User: How can a binder grip a site that combines exposed strand backbone, hydrophobic patches and charged side chains? The target is a DUF306 domain-containing protein from Pararhodobacter marinus.

Target sequence: MRALLRAFADATGPGLKALRYAIGLGAVLSGAAFAQQGDRMTPPPRPDGQWSVRLLAGVTVSAEDEVTLAFDAGRVSGSTGCNRVFGGYSLMPGFAFEGLGMTRRGCVGRMAELERAFTTMVEGVNDWRIDPEGRLELLKDDRPLLRAVPLP

Starting 84-residue minibinder: MSKRERALLTRFRMVIEDLEELGYEIDVDLEELERIAEKMAEAGYDLEAKRETLKEFEAYLAAQGVEFEFIGGYRFPDDEEDDE

A model of the two together, with the target as the first chain:
């Protein structure tokens, strides 16, 4: 049984472009090249960018809950409201978090509920899309486990 | 070290870098990180063995006052499991 996901590995040569800040040409092009992907005031059509979560494993989330995700070239970071998350992700095929971890500050009440919902989403997600309204959706078999709006 | 072990070590170092960016002070022990990466590689596709090994990395951070836990899928890049 091949339980291992094929590393469509950004862990090799192209993944080392994750030091894109260190290659002067790449860093400059990254900043300048954003113009052809859309205007700078709208989210890109890819998951890259910063997102404010509004739905999380069946739980409605408000902006005041401060649940966020940021995707950047194979790396993800974010907040469950109470704790920070970070790790990697892969889009080939579908969507999968890679080595995602979370700080473990103690949380109670609503924040503990949101943290459990976040973990449920992480365990279930297998696909993604941008919906017609520009929202990010992380999906399990076409059902949204997460829906998020762009952060400014 | 094998390609597999190097990729795992790189992932562990990225976690440490993210934690340091949040303000944690982490004393990097490369020998210990390499040992843990080797055990992860030896676990192959044995999910329970991977989880137990990841607890060693979590304990390494906890010994330094950093409470961190891997969540959800314990997927890491592993380029040795290609179809033969």
């Amino acid at each position: 049984m091949r339980a291992l996901l094929r590393a469509f590995a950004d862990a090799t040569g192209p993944g080392l472009k994750a030091l894109r800040y260190a290659i002067g040409l790449g860093a400059v092009l990254s900043g300048a090249a954003f113009a052809q992907q859309g205007d700078r005031m709208t989210p890109p059509p890819r998951p890259d960018g910063q997102w404010s979560v509004r739905l999380l494993a069946g739980v409605t989330v408000s902006a005041e809950d401060e649940v966020t995700l940021a995707f950047d070239a194979g790396r993800v970071s974010g907040s469950t409201g109470c704790n920070r998350v970070f790790g990697g992700y892969s889009l080939m095929p579908g969507f999968a978090f890679e080595g995602l971890g979370m700080t473990r500050r103690g949380c109670v009440g609503r924040m503990a509920e949101l943290e459990r919902a976040f973990t449920t989403m992480v365990e279930g997600v297998n696909d993604w899309r941008i919906d017609p309204e520009g929202r990010l959706e992380l999906l399990k078999d076409d059902r949204p486990l997460l829906r998020a709006v762009p952060l400014p | 070290m094998s390609k597999r072990e190097r990729a795992l070590l790189t992932r562990f170092r990225m976690v440490i870098e993210d934690l340091e960016e949040l303000g944690y002070e982490i004393d990097v022990d490369l020998e210990e990180l390499e040992r843990i990466a080797e055990k992860m590689a030896e676990a192959g596709y044995d999910l329970e063995a991977k989880r137990e090994t990841l607890k060693e990395f979590e304990a390494y951070l906890a010994a330094q006052g950093v409470e961190f836990e891997f969540i959800g899928g314990y997927r890491f890049p592993d380029d040795e499991e290609d179809d033969e």

Reply: It has to replace the water at that surface with matching hydrogen bonds, packing and charges. All structures and binding outcomes here are computer predictions, not measurements.

Binder residues 67 to 71 pair backbone to backbone with target Arg104, Met102 and Leu100, and the following loop rests on target Gly99. From the binder's first helix, Asp18, Leu19 and Leu22 cover target Phe86, while Arg11 and Asp18 form salt bridges with target Glu98 and Arg75, respectively. Each design is built on and compared with the reference, the best so far.

User: What does F68R+E81D do?

Reply: It is predicted to bind far worse, with no reliable pose. Binder Phe68 normally lies against target Gly101 and Met102, where a charge may be costly to bury. Binder Glu81 only grazes the target, though neither replacement is isolated.

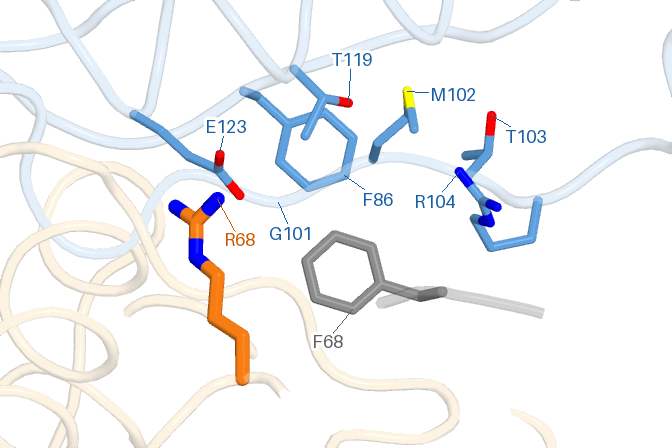
F68R near target Gly101 and Met102, with the old side chain gray, the new orange and target residues blue. Only one of the repeated predictions is pictured each time, with dashes for its possible hydrogen bonds; the text counts only contacts that most of the models share.

User: And F70L+I71V+E81Y?

Reply: This design ranks far worse and cannot be confidently placed. In the reference, binder Phe70 covers target Gly99, and binder Ile71 meets target Leu100, Met102 and Phe118. Shrinking both may leave gaps.

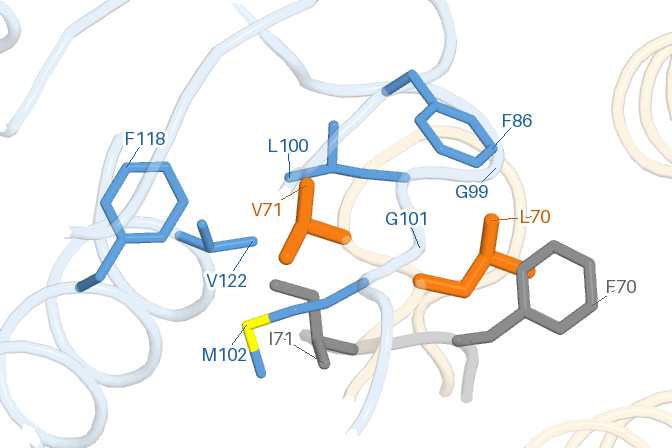
I71V and F70L overlaid near target Gly99, Leu100 and Phe118.

User: What about F68L+E69R+P77V?

Reply: Predicted binding is far worse, and the pose is uncertain. The binder gives up the Phe68 ring, Glu69's salt bridge to target Arg104 and a proline beside target Glu98. Any of these could contribute.

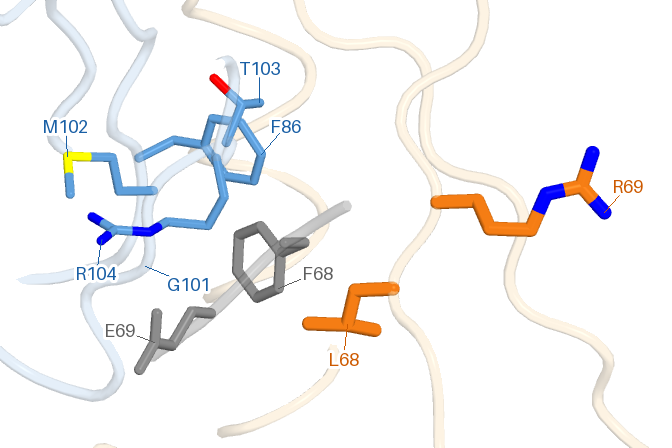
E69R and F68L overlaid near target Met102 and Arg104.

User: How does D18R+Y24F fare?

Reply: It ranks far worse, without a dependable pose. Binder Asp18 pairs with target Arg75, so reversing its charge plausibly brings repulsion. Binder Tyr24 only brushes target Thr103.

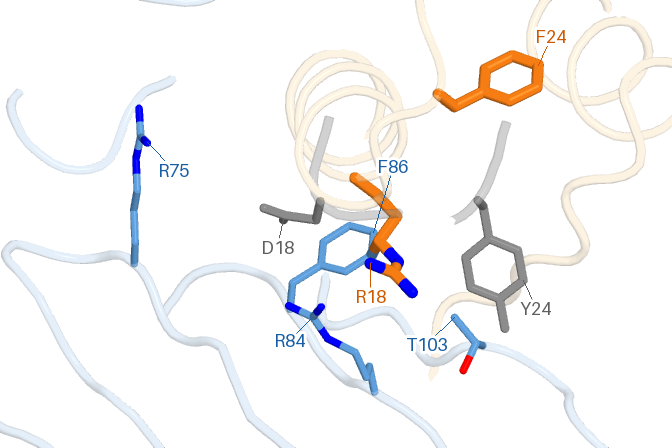
D18R and Y24F with target Arg75, Phe86 and Thr103.

User: What happens with E67D+E69R?

Reply: The pair is predicted to be tolerated, leaving the reference unchanged. Both positions keep their backbone hydrogen bonds, although binder Arg69 now faces a like charge in target Arg104. The old salt bridge seems dispensable, which points to F68L or P77V in the earlier loss.

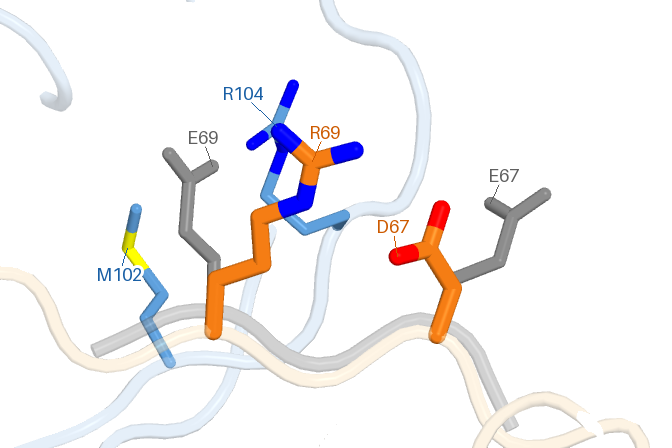
E69R and E67D beside target Met102 and Arg104.

User: And K50S+D82I?

Reply: It ranks about the same and is not kept. The pose shifts, but neither position holds a lasting target contact before or after.

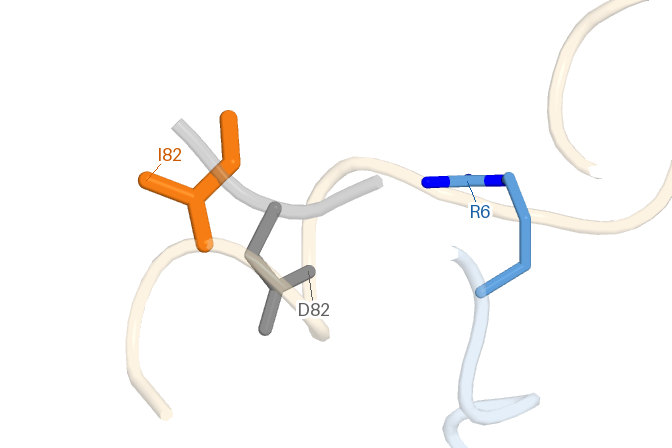
D82I near target Arg6.

User: What does I16V+L22Y+E67D do?

Reply: It is predicted to bind better and becomes the reference. Binder Tyr22, like the leucine, lies against target Arg84 and Phe86, whose flat groups may favor a ring. Binder Asp67 keeps its backbone bond to target Arg104, and binder position 16 stays off the interface. As the pose shifts, binder Glu17 pairs with target Arg75 and binder Phe68 reaches target Thr103. No single replacement can take the credit.

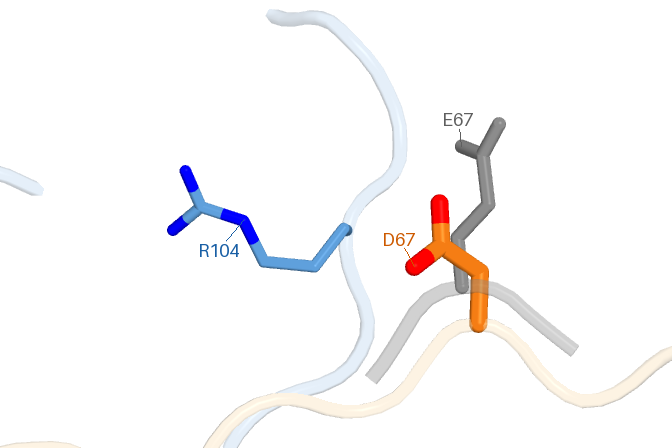
E67D beside target Arg104.

User: What about I71Y+F76H?

Reply: This is predicted to be severely damaging. Binder Tyr71 keeps the backbone bond to target Leu100, but binder His76 leaves target Gly99. The shifted binder also loses Glu17's salt bridge, Tyr22's contact with target Phe86 and a backbone bond to target Gly99. Extra bulk at 71 or weaker packing at 76 may unseat it.

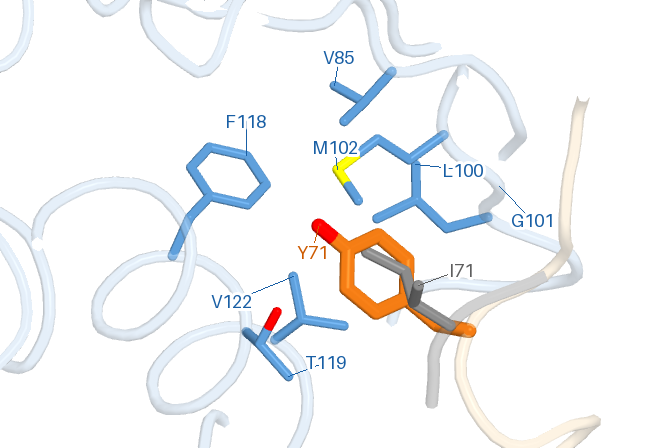
I71Y among target Leu100, Met102, Thr119 and Val122.

User: And Y24E+R75L?

Reply: The ranking hardly changes, so the reference stays. Binder position 24 leaves target Thr103, and binder position 75 loses its backbone bond to target Gly99. A new one between binder Gly72 and target Leu100 may compensate in the shifted pose.

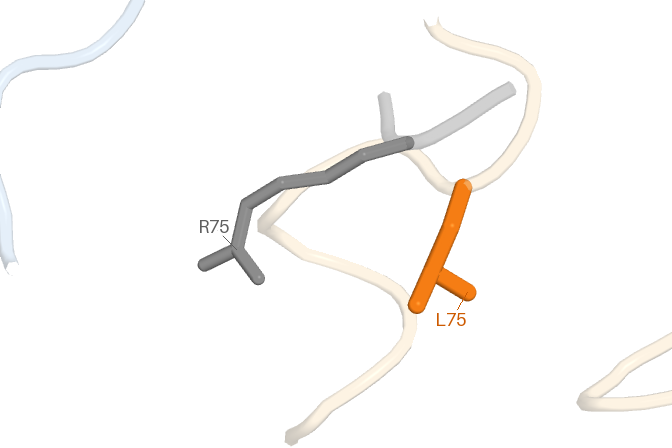
R75L, with the old binder overlaid on the new pose.

User: How does E69V+G73P fare?

Reply: It is predicted to be advantageous, and both replacements carry forward. Binder Val69 loses the salt bridge but still touches target Arg104 and bonds to target Met102's backbone. Binder Pro73 trades glycine's backbone bond to target Gly99 for light contact with target Val122 and Glu123. The contacts do not explain the gain, though valine favors strands and proline may stiffen the loop.

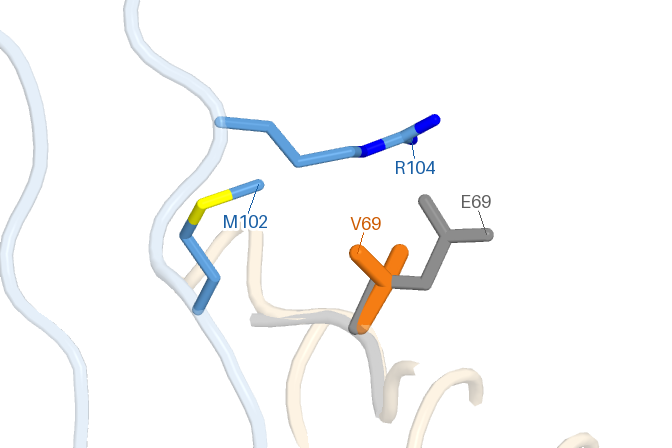
E69V beside target Met102 and Arg104.

User: What happens with M14E+Y22L+E84D?

Reply: It ranks worse. Binder Glu14 adds a salt bridge to target Arg75, and binder position 84 stays free. Binder Leu22 still meets target Arg84 and Phe86, but perhaps covers them less well than tyrosine.

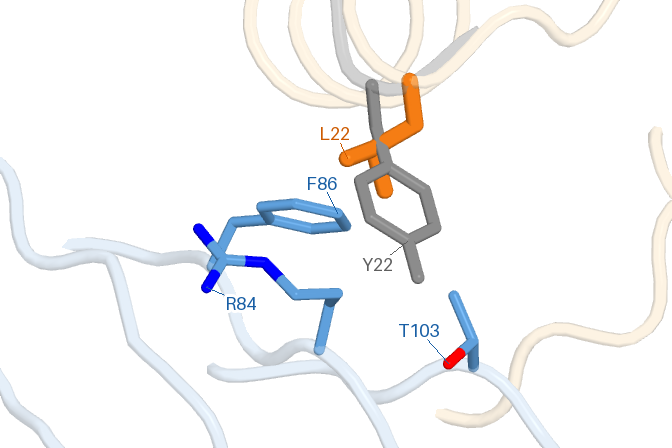
Y22L beside target Arg84 and Phe86.

User: And E17I+D18I+I71W?

Reply: This design is predicted to bind far worse, and no trustworthy complex emerges. It removes two binder acids near target Arg75, including the salt-bridging Asp18, while tryptophan may be too large beside target Leu100 and Val122.

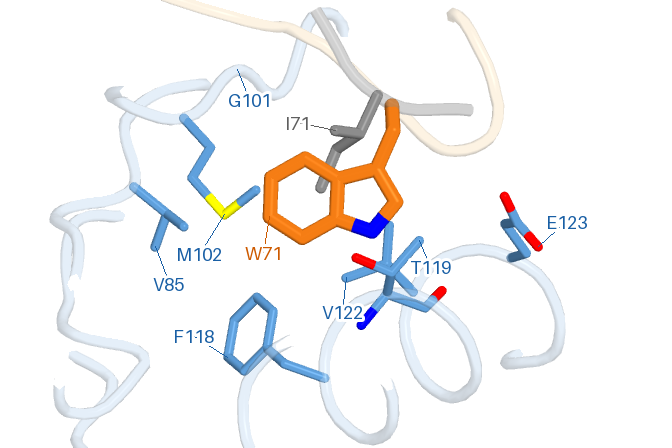
I71W overlaid near target Met102, Phe118 and Val122.

User: What does L8I+M14E do?

Reply: It ranks better and becomes the reference. Binder Glu14 keeps methionine's packing against target Arg75 and adds a backbone-mediated hydrogen bond with it. Binder position 8 has no steady contact either way. Elsewhere, binder Arg11 reaches target Gly88, and binder Ile71 moves its packing from target Leu100 to Gly101. Since M14E appears in this gain, Y22L is the likelier cause of their earlier joint loss.

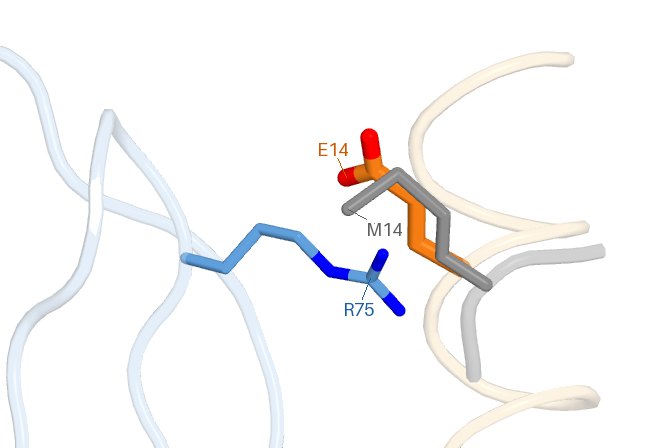
M14E beside target Arg75.

User: What about D18E+F68P+I71N?

Reply: It is predicted to be highly damaging, leaving the pose unresolved. Proline removes the ring lying along target Gly101 to Thr103 and may distort the binder strand. Asparagine puts a polar group where isoleucine meets target Met102 and Val122, and the longer acid may fit target Arg75 differently.

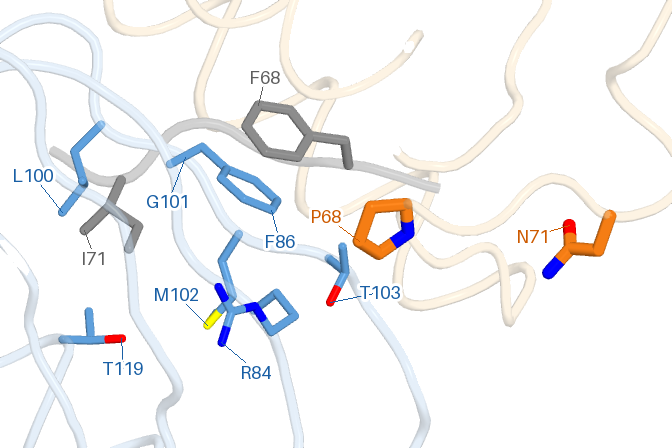
I71N and F68P overlaid near target Leu100 to Thr103.

User: And F68W+V69L?

Reply: These are predicted to be tolerated, but are not kept. Binder Trp68 retains phenylalanine's contacts and adds target Phe86, while binder Leu69 behaves like valine. Position 68 apparently has room for a larger aromatic.

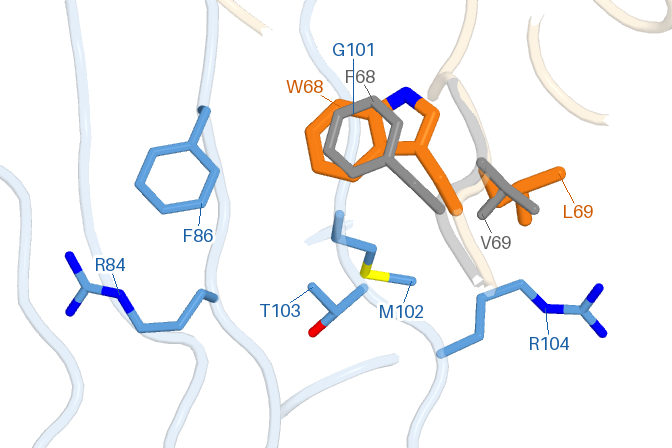
F68W and V69L near target Phe86, Met102 and Arg104.

User: How does R75Q+F76K fare?

Reply: Predicted binding is far worse. Binder Arg75 and Phe76 both engage target Gly99, the arginine also touching target Ala96. Neither replacement holds a contact, and binder Pro77 leaves target Glu98 as the pose shifts. Because an earlier design tolerates R75L, the lost ring is the stronger suspect.

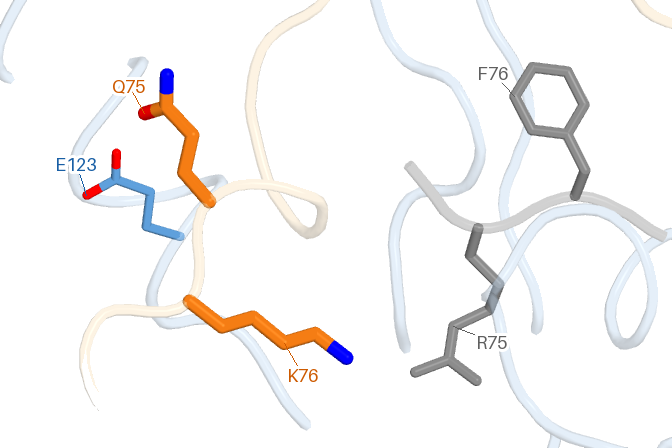
R75Q and F76K overlaid near target Glu123.

User: What happens with E17R+F76N?

Reply: It ranks far worse. Binder position 17 loses its salt bridge to target Arg75, binder position 76 comes off target Gly99, and binder Arg11 releases target Gly74 and Gly88. Helix and loop may both contribute.

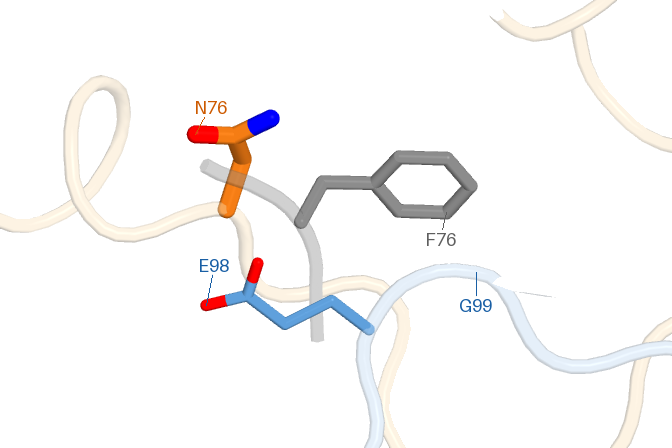
F76N near target Glu98 and Gly99.

User: And V15A+Y22K?

Reply: The design is predicted to bind far worse and has no convincing placement. Lysine replaces the ring against target Arg84 and Phe86 with a charge that the arginine may repel. Binder Val15 only skims target Gly87 and Gly99, though shrinking it could also matter.

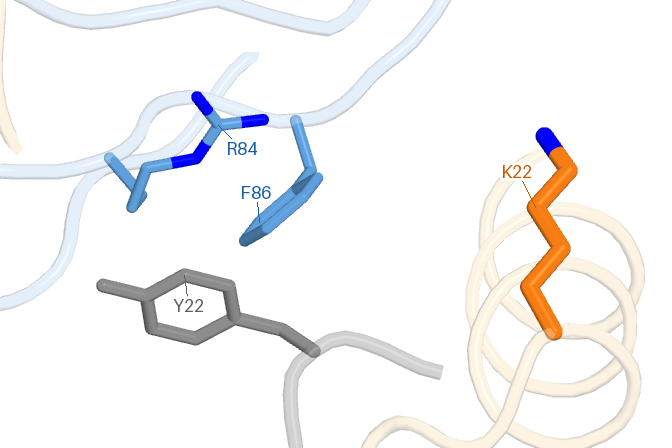
Y22K overlaid near target Arg84 and Phe86.

User: What about F68H+G72Y?

Reply: It ranks far worse, with no reliable pose. Histidine is smaller and more polar than the phenylalanine along target Gly101 to Thr103, and tyrosine may crowd target Val122 and Glu123, which binder Gly72 just reaches.

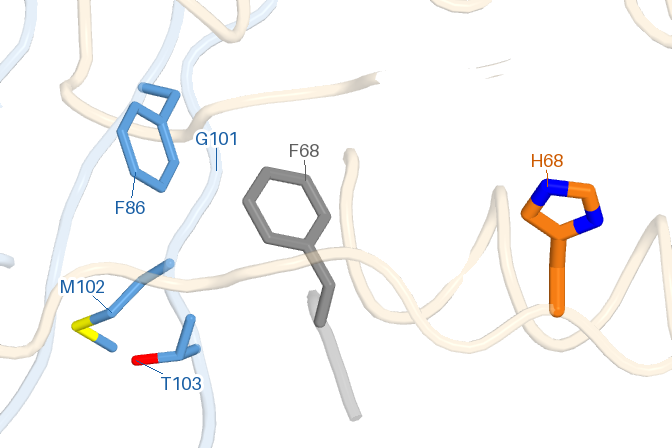
F68H overlaid near target Phe86 and Gly101 to Thr103.

User: Which design is best overall?

Reply: The one carrying L8I+M14E+I16V+L22Y+E67D+E69V+G73P. It is predicted to bind far better than the start, with a confidently modelled interface.

Final sequence: MSKRERAILTRFREVVEDLEEYGYEIDVDLEELERIAEKMAEAGYDLEAKRETLKEFEAYLAAQGVDFVFIGPYRFPDDEEDDE

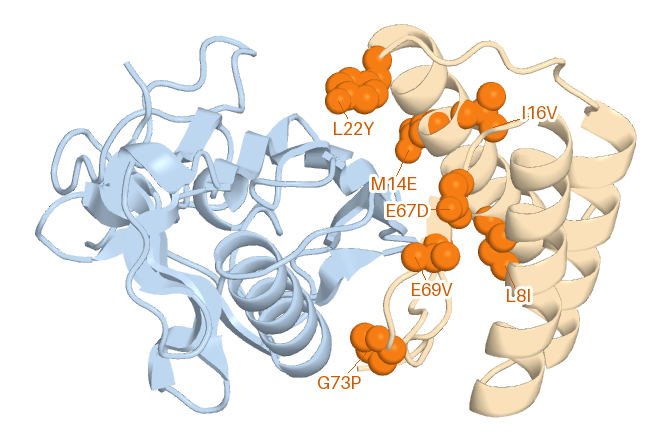
The final complex, with the target pale blue, the binder pale orange and changed side chains as orange spheres.

User: What does this target want from a binder?

Reply: The predictions favor a strand paired with the backbone of target Leu100, Met102 and Arg104, flanked by a helix and a loop. The replacements come in groups, so individual preferences are inferences.

Along that binder strand, they favor a large hydrophobic aromatic at 68, with Phe70 and Ile71 retained. Positions 67 and 69 bond through their backbones and allow some variation. On the binder helix, acids at 14, 17 and 18 suit target Arg75, arginine at 11 suits target Glu98, and leucine at 19 with tyrosine at 22 covers target Phe86. The binder loop does best with Phe76 against target Gly99, and accommodates Pro73.

The predictions disfavor positive charges at binder positions 17, 18 and 22, small or polar residues at 68, resizing Ile71, and polar replacements for Phe76.